The target is the Co2+/Mg2+ efflux protein ApaG, from the Bacteroidota/Chlorobiota group.

Target sequence: MIPYVATTGEITVTVRPVYLDGRSDLMAKKFVFGYLVRIENHGPDEVQLLRRHWIIEDGRGHRREVEGRGVVGQQPWIAPGGVHEYNSFCVLETFEGSMEGTYLMERASGERFRVAIPRFDLRAAAN

Starting minibinder: QPLTEDEQAEEYLRVKRIAERRFRKVAARLRREGATDEDLSEVFLSAIYGAAEEEGVPEDFFI

Predicted structure:
Amino acid sequence: MIPYVATTGEITVTVRPVYLDGRSDLMAKKFVFGYLVRIENHGPDEVQLLRRHWIIEDGRGHRREVEGRGVVGQQPWIAPGGVHEYNSFCVLETFEGSMEGTYLMERASGERFRVAIPRFDLRAAAN
Amino acid sequence: QPLTEDEQAEEYLRVKRIAERRFRKVAARLRREGATDEDLSEVFLSAIYGAAEEEGVPEDFFI
């Protein structure tokens, strides 16, 4: 598992994609990928994750976007020096693709800013 | 009929709790057998996805 990392200001986002071979079905062209996200706040202010925006590209070059409130139903506050972790899934009809995006964050002051989610590859491993 | 975002979140948390209980039952054994943290991450994610399927949560539910 290779981590992908991006830092925007004092916020570091780490993503660890995982191919779920046992949940995939090559005959059905169903390729299931999990991804673990770690968001670290290295700054002096508490921040809240408000929204996510994903750009998803499959192995045929087809792009789609997902934009919505929070992450898996949560809009966590992340304290100074704190961490928020969550996991989610992406299902592709191709054995490879990629994801990238941003989070919209807000400081306790009300200042809003976007943090980068590192582009990471989704690739089914043949075993 | 698609679930609302709030309903999706509730279903995810329910499914995740089921998967966490199942994972804990096997994780100690897998660690004793030499599983790495990376191995355990895969097992954990697979457990969540499998529980979601068993509970009828749509497969494109969590992006």

Every structure and binding outcome here comes from prediction, and none has been measured.

## Mutant 1: Ile48His/Tyr49Asp

In the starting binder, our first working design, Ile48 and Tyr49 both rest on target Phe89. Tyr49 also lies against target Arg23, Lys30 and Val32, and hydrogen-bonds to the lysine. Judged against the working design, this mutant's predicted hold is looser.

His48 still meets Phe89, but Asp49 keeps only a salt bridge to Arg23, and the binder sits differently. Losing nonpolar surface is a likely cause, though neither substitution is tested alone.

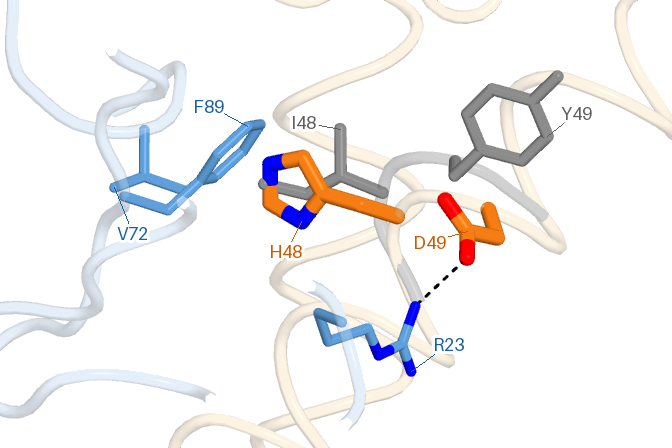
Ile48His/Tyr49Asp, with the old binder laid onto the new pose, old side chains gray, new ones orange, and target Arg23, Val72 and Phe89 blue. In every panel, a dashed line is a polar contact in that particular model; the description keeps to bonds found in a majority of the models.

## Mutant 2: Glu38Trp/Leu45Tyr

Binder Glu38 touches target Met1, while Leu45 covers a largely nonpolar target patch of Val18, Leu20, Gly34, Leu36, Asn87 and Phe89. What the pair produces is weaker predicted binding.

Trp38 leans on target Arg16. Tyr45 reaches target Tyr35 and hydrogen-bonds to Asn87 but leaves Phe89, whose backbone hydrogen bond with binder Phe62 also goes. The tyrosine may be too bulky, although Trp38 could contribute.

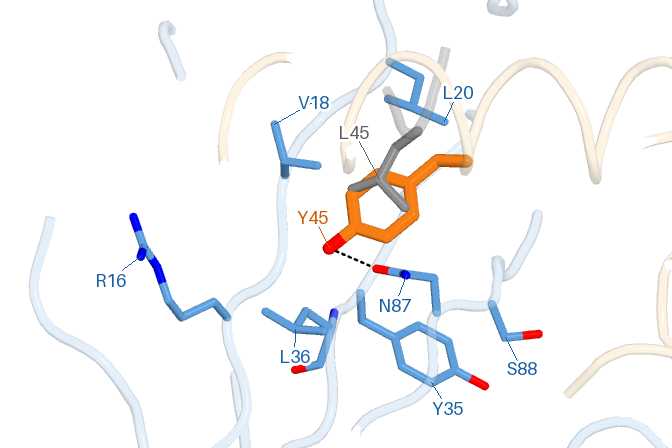
Leu45Tyr among target Val18, Leu20, Tyr35, Leu36 and Asn87.

## Mutant 3: Tyr49Phe/Gly50Glu

Binder Tyr49 hydrogen-bonds to target Lys30, and Gly50 only grazes target Arg23. In the prediction, this pair seems binding-neutral.

Phe49 loses the hydrogen bond but preserves the ring's packing, and Glu50 forms a salt bridge with Arg23. The ring may matter more than the hydroxyl, unless the new bridge masks a loss.

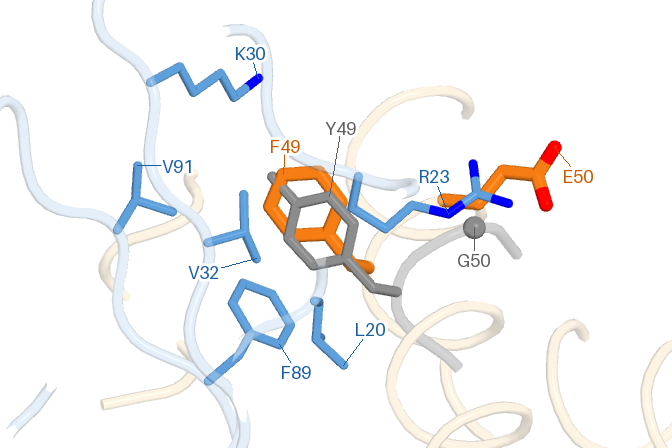
Tyr49Phe/Gly50Glu with target Arg23, Lys30, Val32 and Phe89.

## Mutant 4: Gly50Pro

Gly50 lies in the binder's second helix, just within reach of target Arg23. Compared with the working design, the proline mutant's modelled grip is looser.

Pro50 presses against Arg23, while binder Leu45 slips off target Val18 and Phe89. Proline lacks the amide hydrogen that helical bonding needs, so it probably distorts this helix.

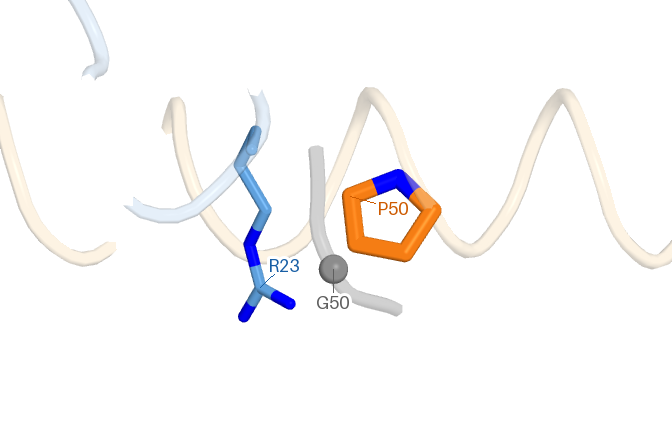
Gly50Pro beside target Arg23.

## Mutant 5: Lys16Leu/Phe62Thr

Lys16, in the binder's first helix, brushes target Asn87. Phe62, in its terminal loop, lies on target Phe89 and uses its backbone to hydrogen-bond with Ser88 and Phe89. These substitutions yield weaker computed binding.

The pose changes, with Leu16 on target Val72 and Thr62 scarcely reaching target Arg64. Losing the aromatic ring plausibly unseats the loop, but the two effects cannot be separated.

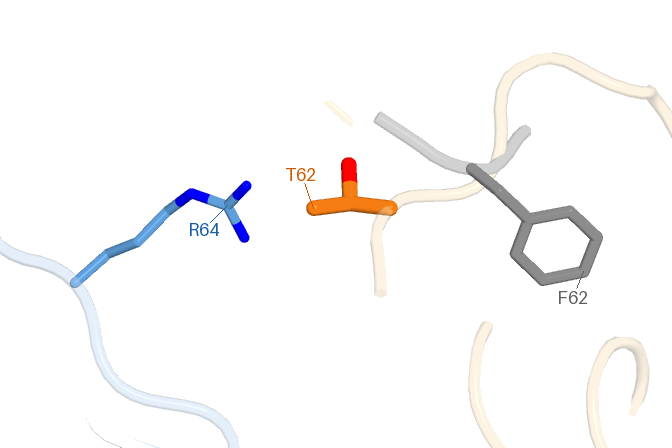
Phe62Thr near target Arg64, with the old binder laid onto the new pose.

## Mutant 6: Phe44Thr/Leu45Tyr

Binder Phe44 has only glancing contact with target Asn87, while Leu45 occupies the nonpolar patch. As modelled, the pair seems to hurt binding.

Thr44 settles against Asn87, and Tyr45 hydrogen-bonds to the backbone of target Leu36 but misses Phe89. Suspicion falls on the tyrosine, which mutant 2 shares.

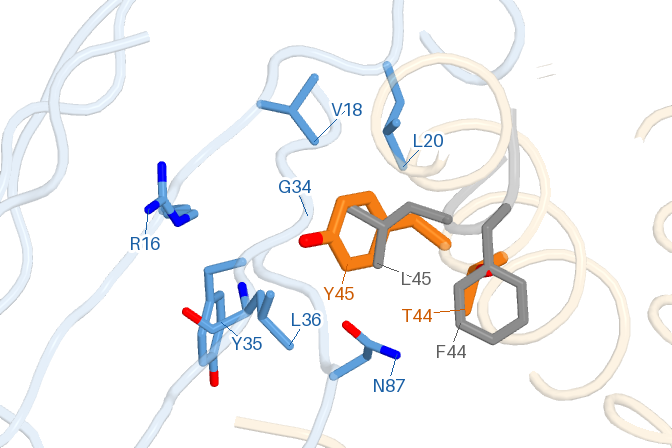
Phe44Thr/Leu45Tyr with target Val18, Gly34, Leu36 and Asn87.

## Mutant 7: Leu45Lys/Gly50Ser

Binder Leu45 sits among target Val18, Leu20 and Leu36, and Gly50 skims target Arg23. Against the working design, the predicted hold is far looser.

No reliable pose emerges, so new contacts cannot be read. A reasonable inference is that burying lysine's charge in a nonpolar patch is costly, though Ser50 may play a part.

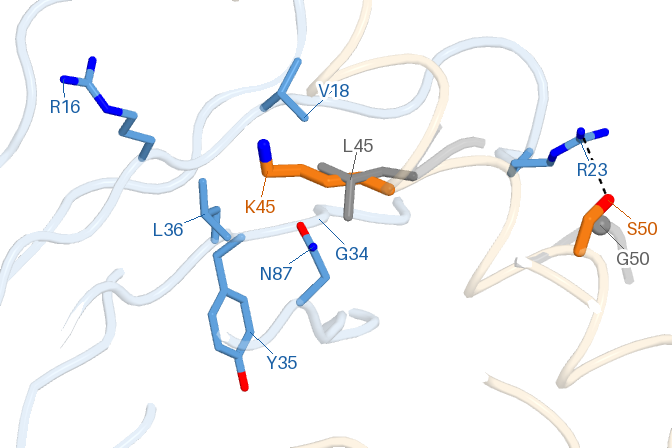
Leu45Lys/Gly50Ser with target Val18, Arg23, Leu36 and Asn87.

## Mutant 8: Ala9Val/Ser46Asn

Binder Ala9 rests on target Gly73, and Ser46 hydrogen-bonds to target Arg23 through both backbone and side chain. The result is essentially unaltered predicted binding.

Val9 stays on Gly73, and Asn46 keeps only the backbone bond. This suggests that the serine hydroxyl is dispensable.

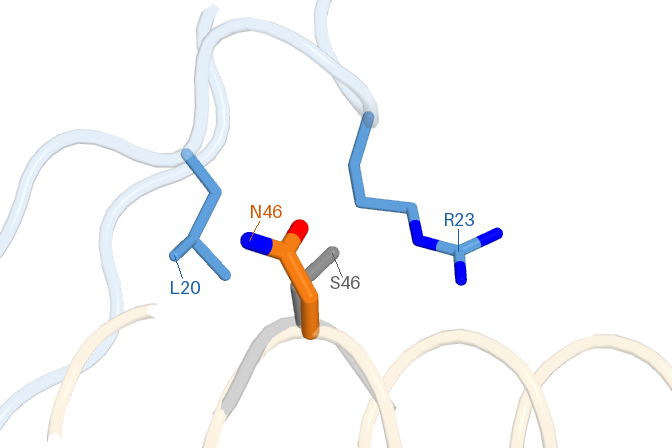
Ser46Asn beside target Leu20 and Arg23.

## Mutant 9: Ala9Ser

Binder Ala9, facing target Gly73, now changes alone. The substitution looks binding-neutral in the model.

Ser9 makes the same contact. Together with the valine result, this suggests that the target loop accepts small neighbours of either polarity.

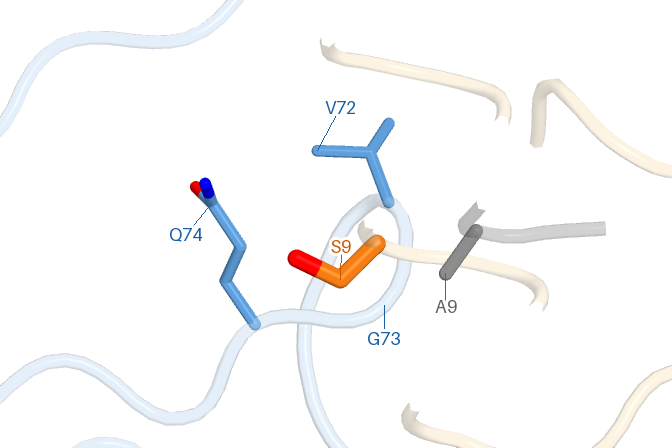
Ala9Ser against target Val72, Gly73 and Gln74.

## Mutant 10: Ser46Arg

Binder Ser46 has target Arg23 as its hydrogen-bonding partner. Relative to the working design, the arginine mutant's expected hold is neither firmer nor looser.

Arg46 retains the backbone bond, touches target Leu20 and forms a salt bridge with Asp21. Target Phe89 loses its contact with binder Leu45 and its backbone bond with Phe62, so gains and losses may cancel.

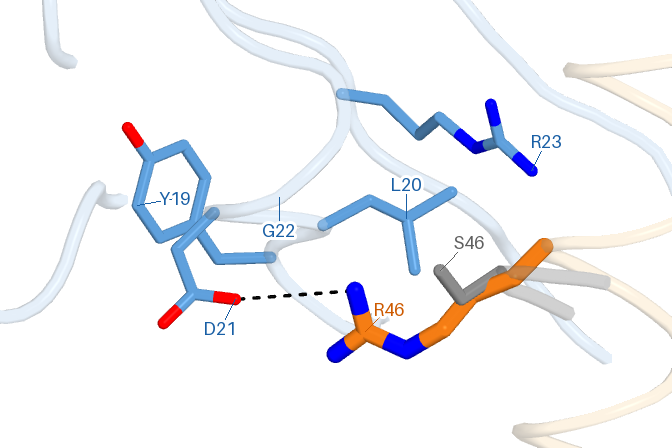
Ser46Arg with target Leu20, Asp21 and Arg23.

## Mutant 11: Leu45Tyr

Binder Leu45, on the patch around target Gly34 and Leu36, is the only residue replaced. What tyrosine produces is weaker predicted binding.

Tyr45 hydrogen-bonds to target Asn87 and the Leu36 backbone, yet loses Phe89. This substitution could therefore account for mutants 2 and 6. Added hydrogen bonds apparently cannot compensate for a large, polar-tipped ring at this site.

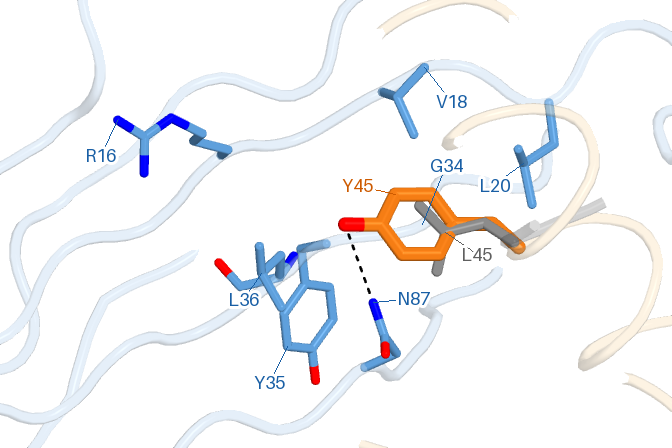
Leu45Tyr with target Gly34, Tyr35, Leu36 and Asn87.

## Mutant 12: Ser46Gln

Glutamine replaces binder Ser46, whose hydroxyl bonds to target Arg23. By prediction, the change seems neutral for binding.

Gln46 touches target Leu20. Like asparagine and arginine, it keeps the backbone bond to Arg23, which may explain this position's tolerance.

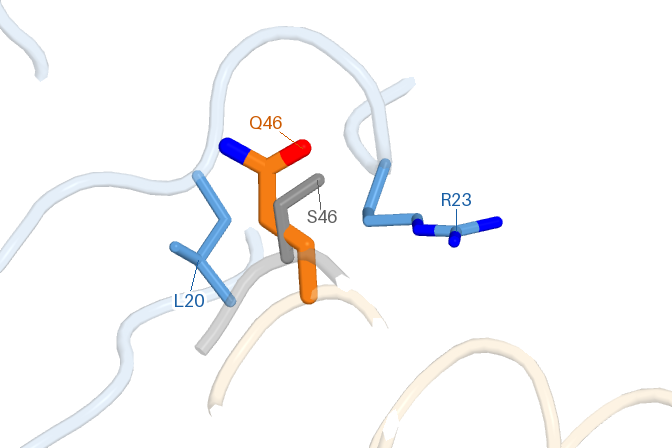
Ser46Gln beside target Leu20 and Arg23.

## Mutant 13: Glu42Ala

Binder Glu42 lies against target Val18. Next to the working design, the alanine mutant's computed hold is about the same.

Ala42 hardly reaches target Val18 and Leu20, so the glutamate's packing probably contributes little.

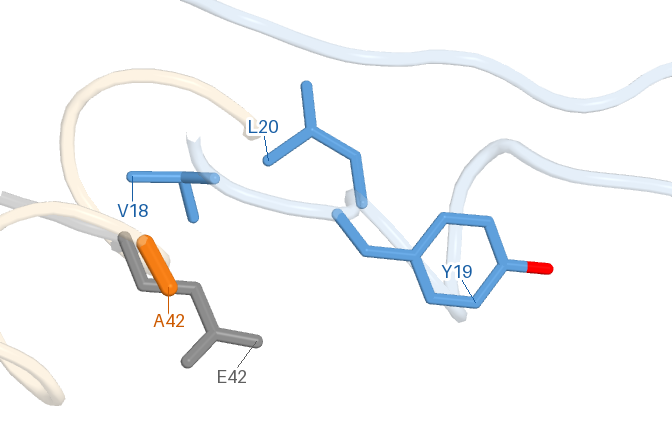
Glu42Ala near target Val18, Tyr19 and Leu20.

## Mutant 14: Ile48Trp

Binder Ile48 contacts target Phe89. Tryptophan leaves predicted binding much as it was.

Trp48 spreads over target Val72, Asn87, Ser88 and Phe89, while binder Leu45 loses Val18 and Phe89. The larger ring seems to gain contact at its neighbour's expense. The starting sequence is still the working design.

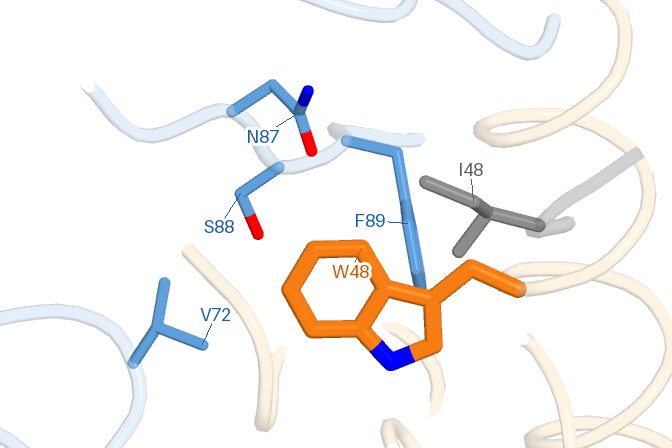
Ile48Trp against target Val72, Asn87, Ser88 and Phe89.

## Mutant 15: Glu38Asp/Phe61Leu

Binder Glu38 touches target Met1, whereas Phe61, in the binder's loop, has no consistent target partner. In the prediction, the pair seems to help binding, and it becomes the working design.

Asp38 adds a hydrogen bond to the Met1 backbone, and Leu61 still has no steady partner. Binder Ala52 gains target Phe89, while Leu45 loses Val18 and Phe89. These mixed changes do not clearly explain the gain, and neither substitution can take sole credit.

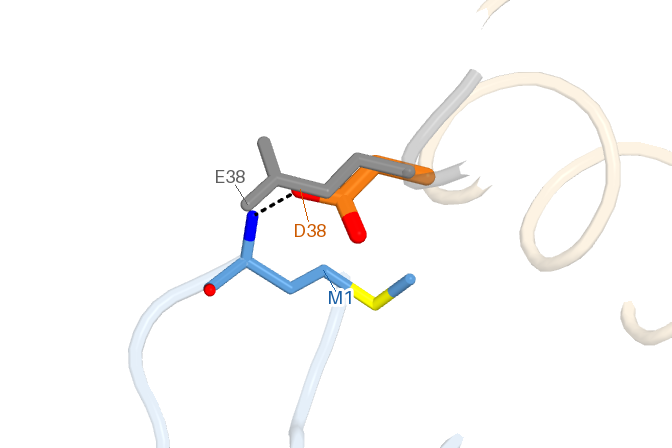
Glu38Asp beside target Met1.

## Mutant 16: Glu5Asp/Glu53Arg

Binder Glu5 and Glu53 form salt bridges with target Arg69 and Lys30, respectively. Judged against the new working design, the modelled hold is neither firmer nor looser.

Asp5 keeps its bridge, while Arg53 puts a positive charge near Lys30. Binder Glu59 pairs with that lysine instead, perhaps offsetting the repulsion. Neither substitution is kept.

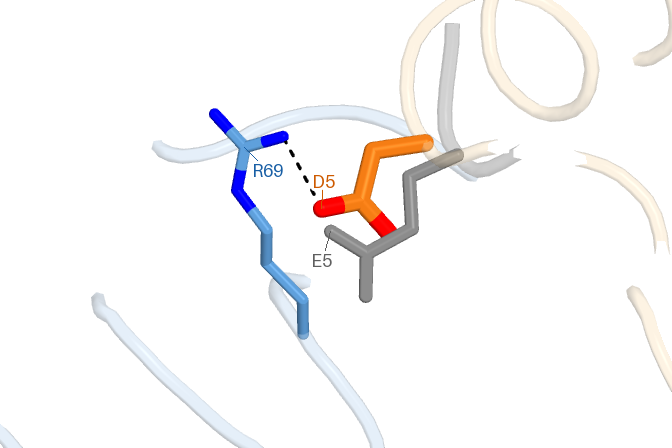
Glu5Asp beside target Arg69.

## Mutant 17: Leu45Ile

Binder Leu45 now contacts target Leu20, Gly34, Leu36 and Asn87. What isoleucine produces is tighter predicted binding, and it is carried forward.

Ile45 itself touches less, just Gly34 and Asn87. However, binder Asp38 gains a salt bridge to target Arg16, and the binder's Phe62 backbone bonds to target Tyr35. Isoleucine is as nonpolar as leucine but branches nearer the backbone, which may let the helix seat better.

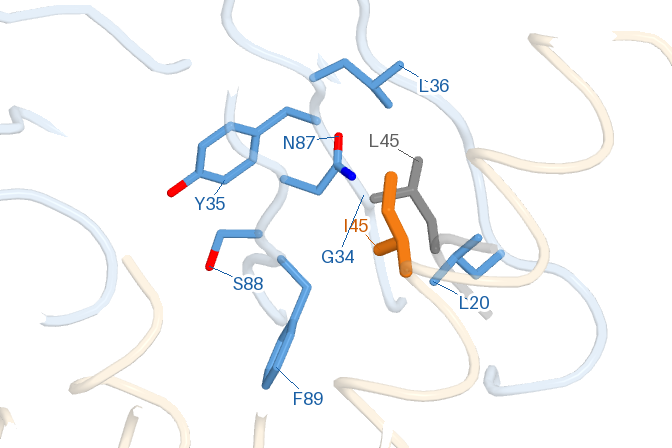
Leu45Ile among target Leu20, Gly34, Tyr35, Leu36 and Asn87.

## Mutant 18: Ile63Ala

The binder's last residue, Ile63, nestles against target Trp54, Ile56, Val66 and Cys90, with its backbone bonded to Arg52. Shortening it seems binding-neutral in the model.

Ala63 keeps the backbone bond and the Val66 contact. Binder Asp60 and Leu61 pick up Val66 and Arg52, respectively, possibly compensating. The working design retains Ile63.

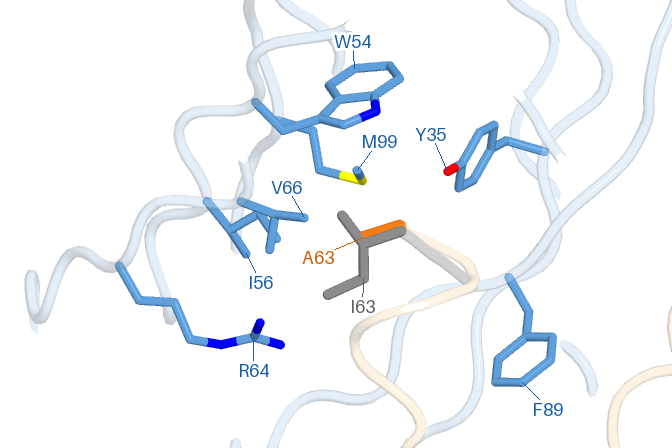
Ile63Ala with target Trp54, Ile56 and Val66.

## Mutant 19: Tyr12Ala/Glu59Tyr

Binder Tyr12 hydrogen-bonds to target Arg52 and covers Val72 and Gly73, while binder Glu59 lies on target Phe89 and Val91. Against the working design, the predicted hold is firmer, and both substitutions are kept.

Ala12 retains only Val72, but binder Leu13 now reaches target Gln74, and binder Lys16 meets Val72 and hydrogen-bonds to Gln74. Tyr59 keeps the glutamate's partners. A smaller residue 12 may let the first helix settle closer, and a ring at 59 may better suit its nonpolar neighbours, but neither effect is isolated.

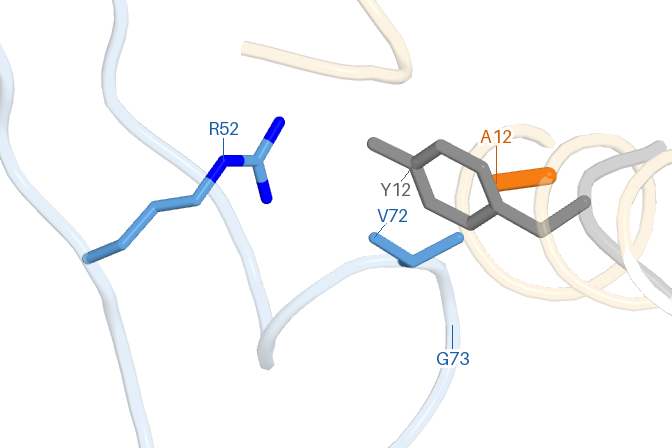
Tyr12Ala with target Arg52, Val72 and Gly73.

## What the target wants

The best design overall is mutant 19, which carries Tyr12Ala/Glu38Asp/Leu45Ile/Glu59Tyr/Phe61Leu. It is predicted to bind far better than the start, with a confidently modelled interface.

Final sequence: QPLTEDEQAEEALRVKRIAERRFRKVAARLRREGATDDDLSEVFISAIYGAAEEEGVPYDLFI

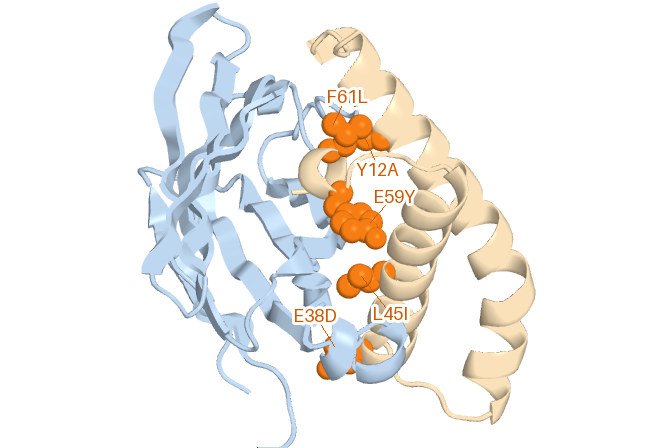
The final complex, with the target pale blue, the binder pale orange and side chains that differ from the start as orange spheres.

The predictions favor a nonpolar face on the binder's second helix, laid across the target's strands. Position 45 does best with a compact aliphatic side chain, isoleucine ahead of leucine and leucine ahead of tyrosine. Around target Phe89, they favor a hydrophobic residue at 48 and aromatic rings at 49, 59 and 62, although the evidence for those rings comes from paired substitutions. The same caution applies to alanine at 12, beside target Val72, and to aspartate at 38 with leucine at 61.

Acidic binder residues pair with target Arg16, Lys30, Arg51, Arg64 and Arg69, though the bridge from position 53 appears replaceable. Binder positions 9, 42, 46 and 63 tolerate the changes tried. The predictions disfavor tyrosine and probably charge at 45, proline at 50, and trading the hydrophobic residues around target Phe89 for polar ones.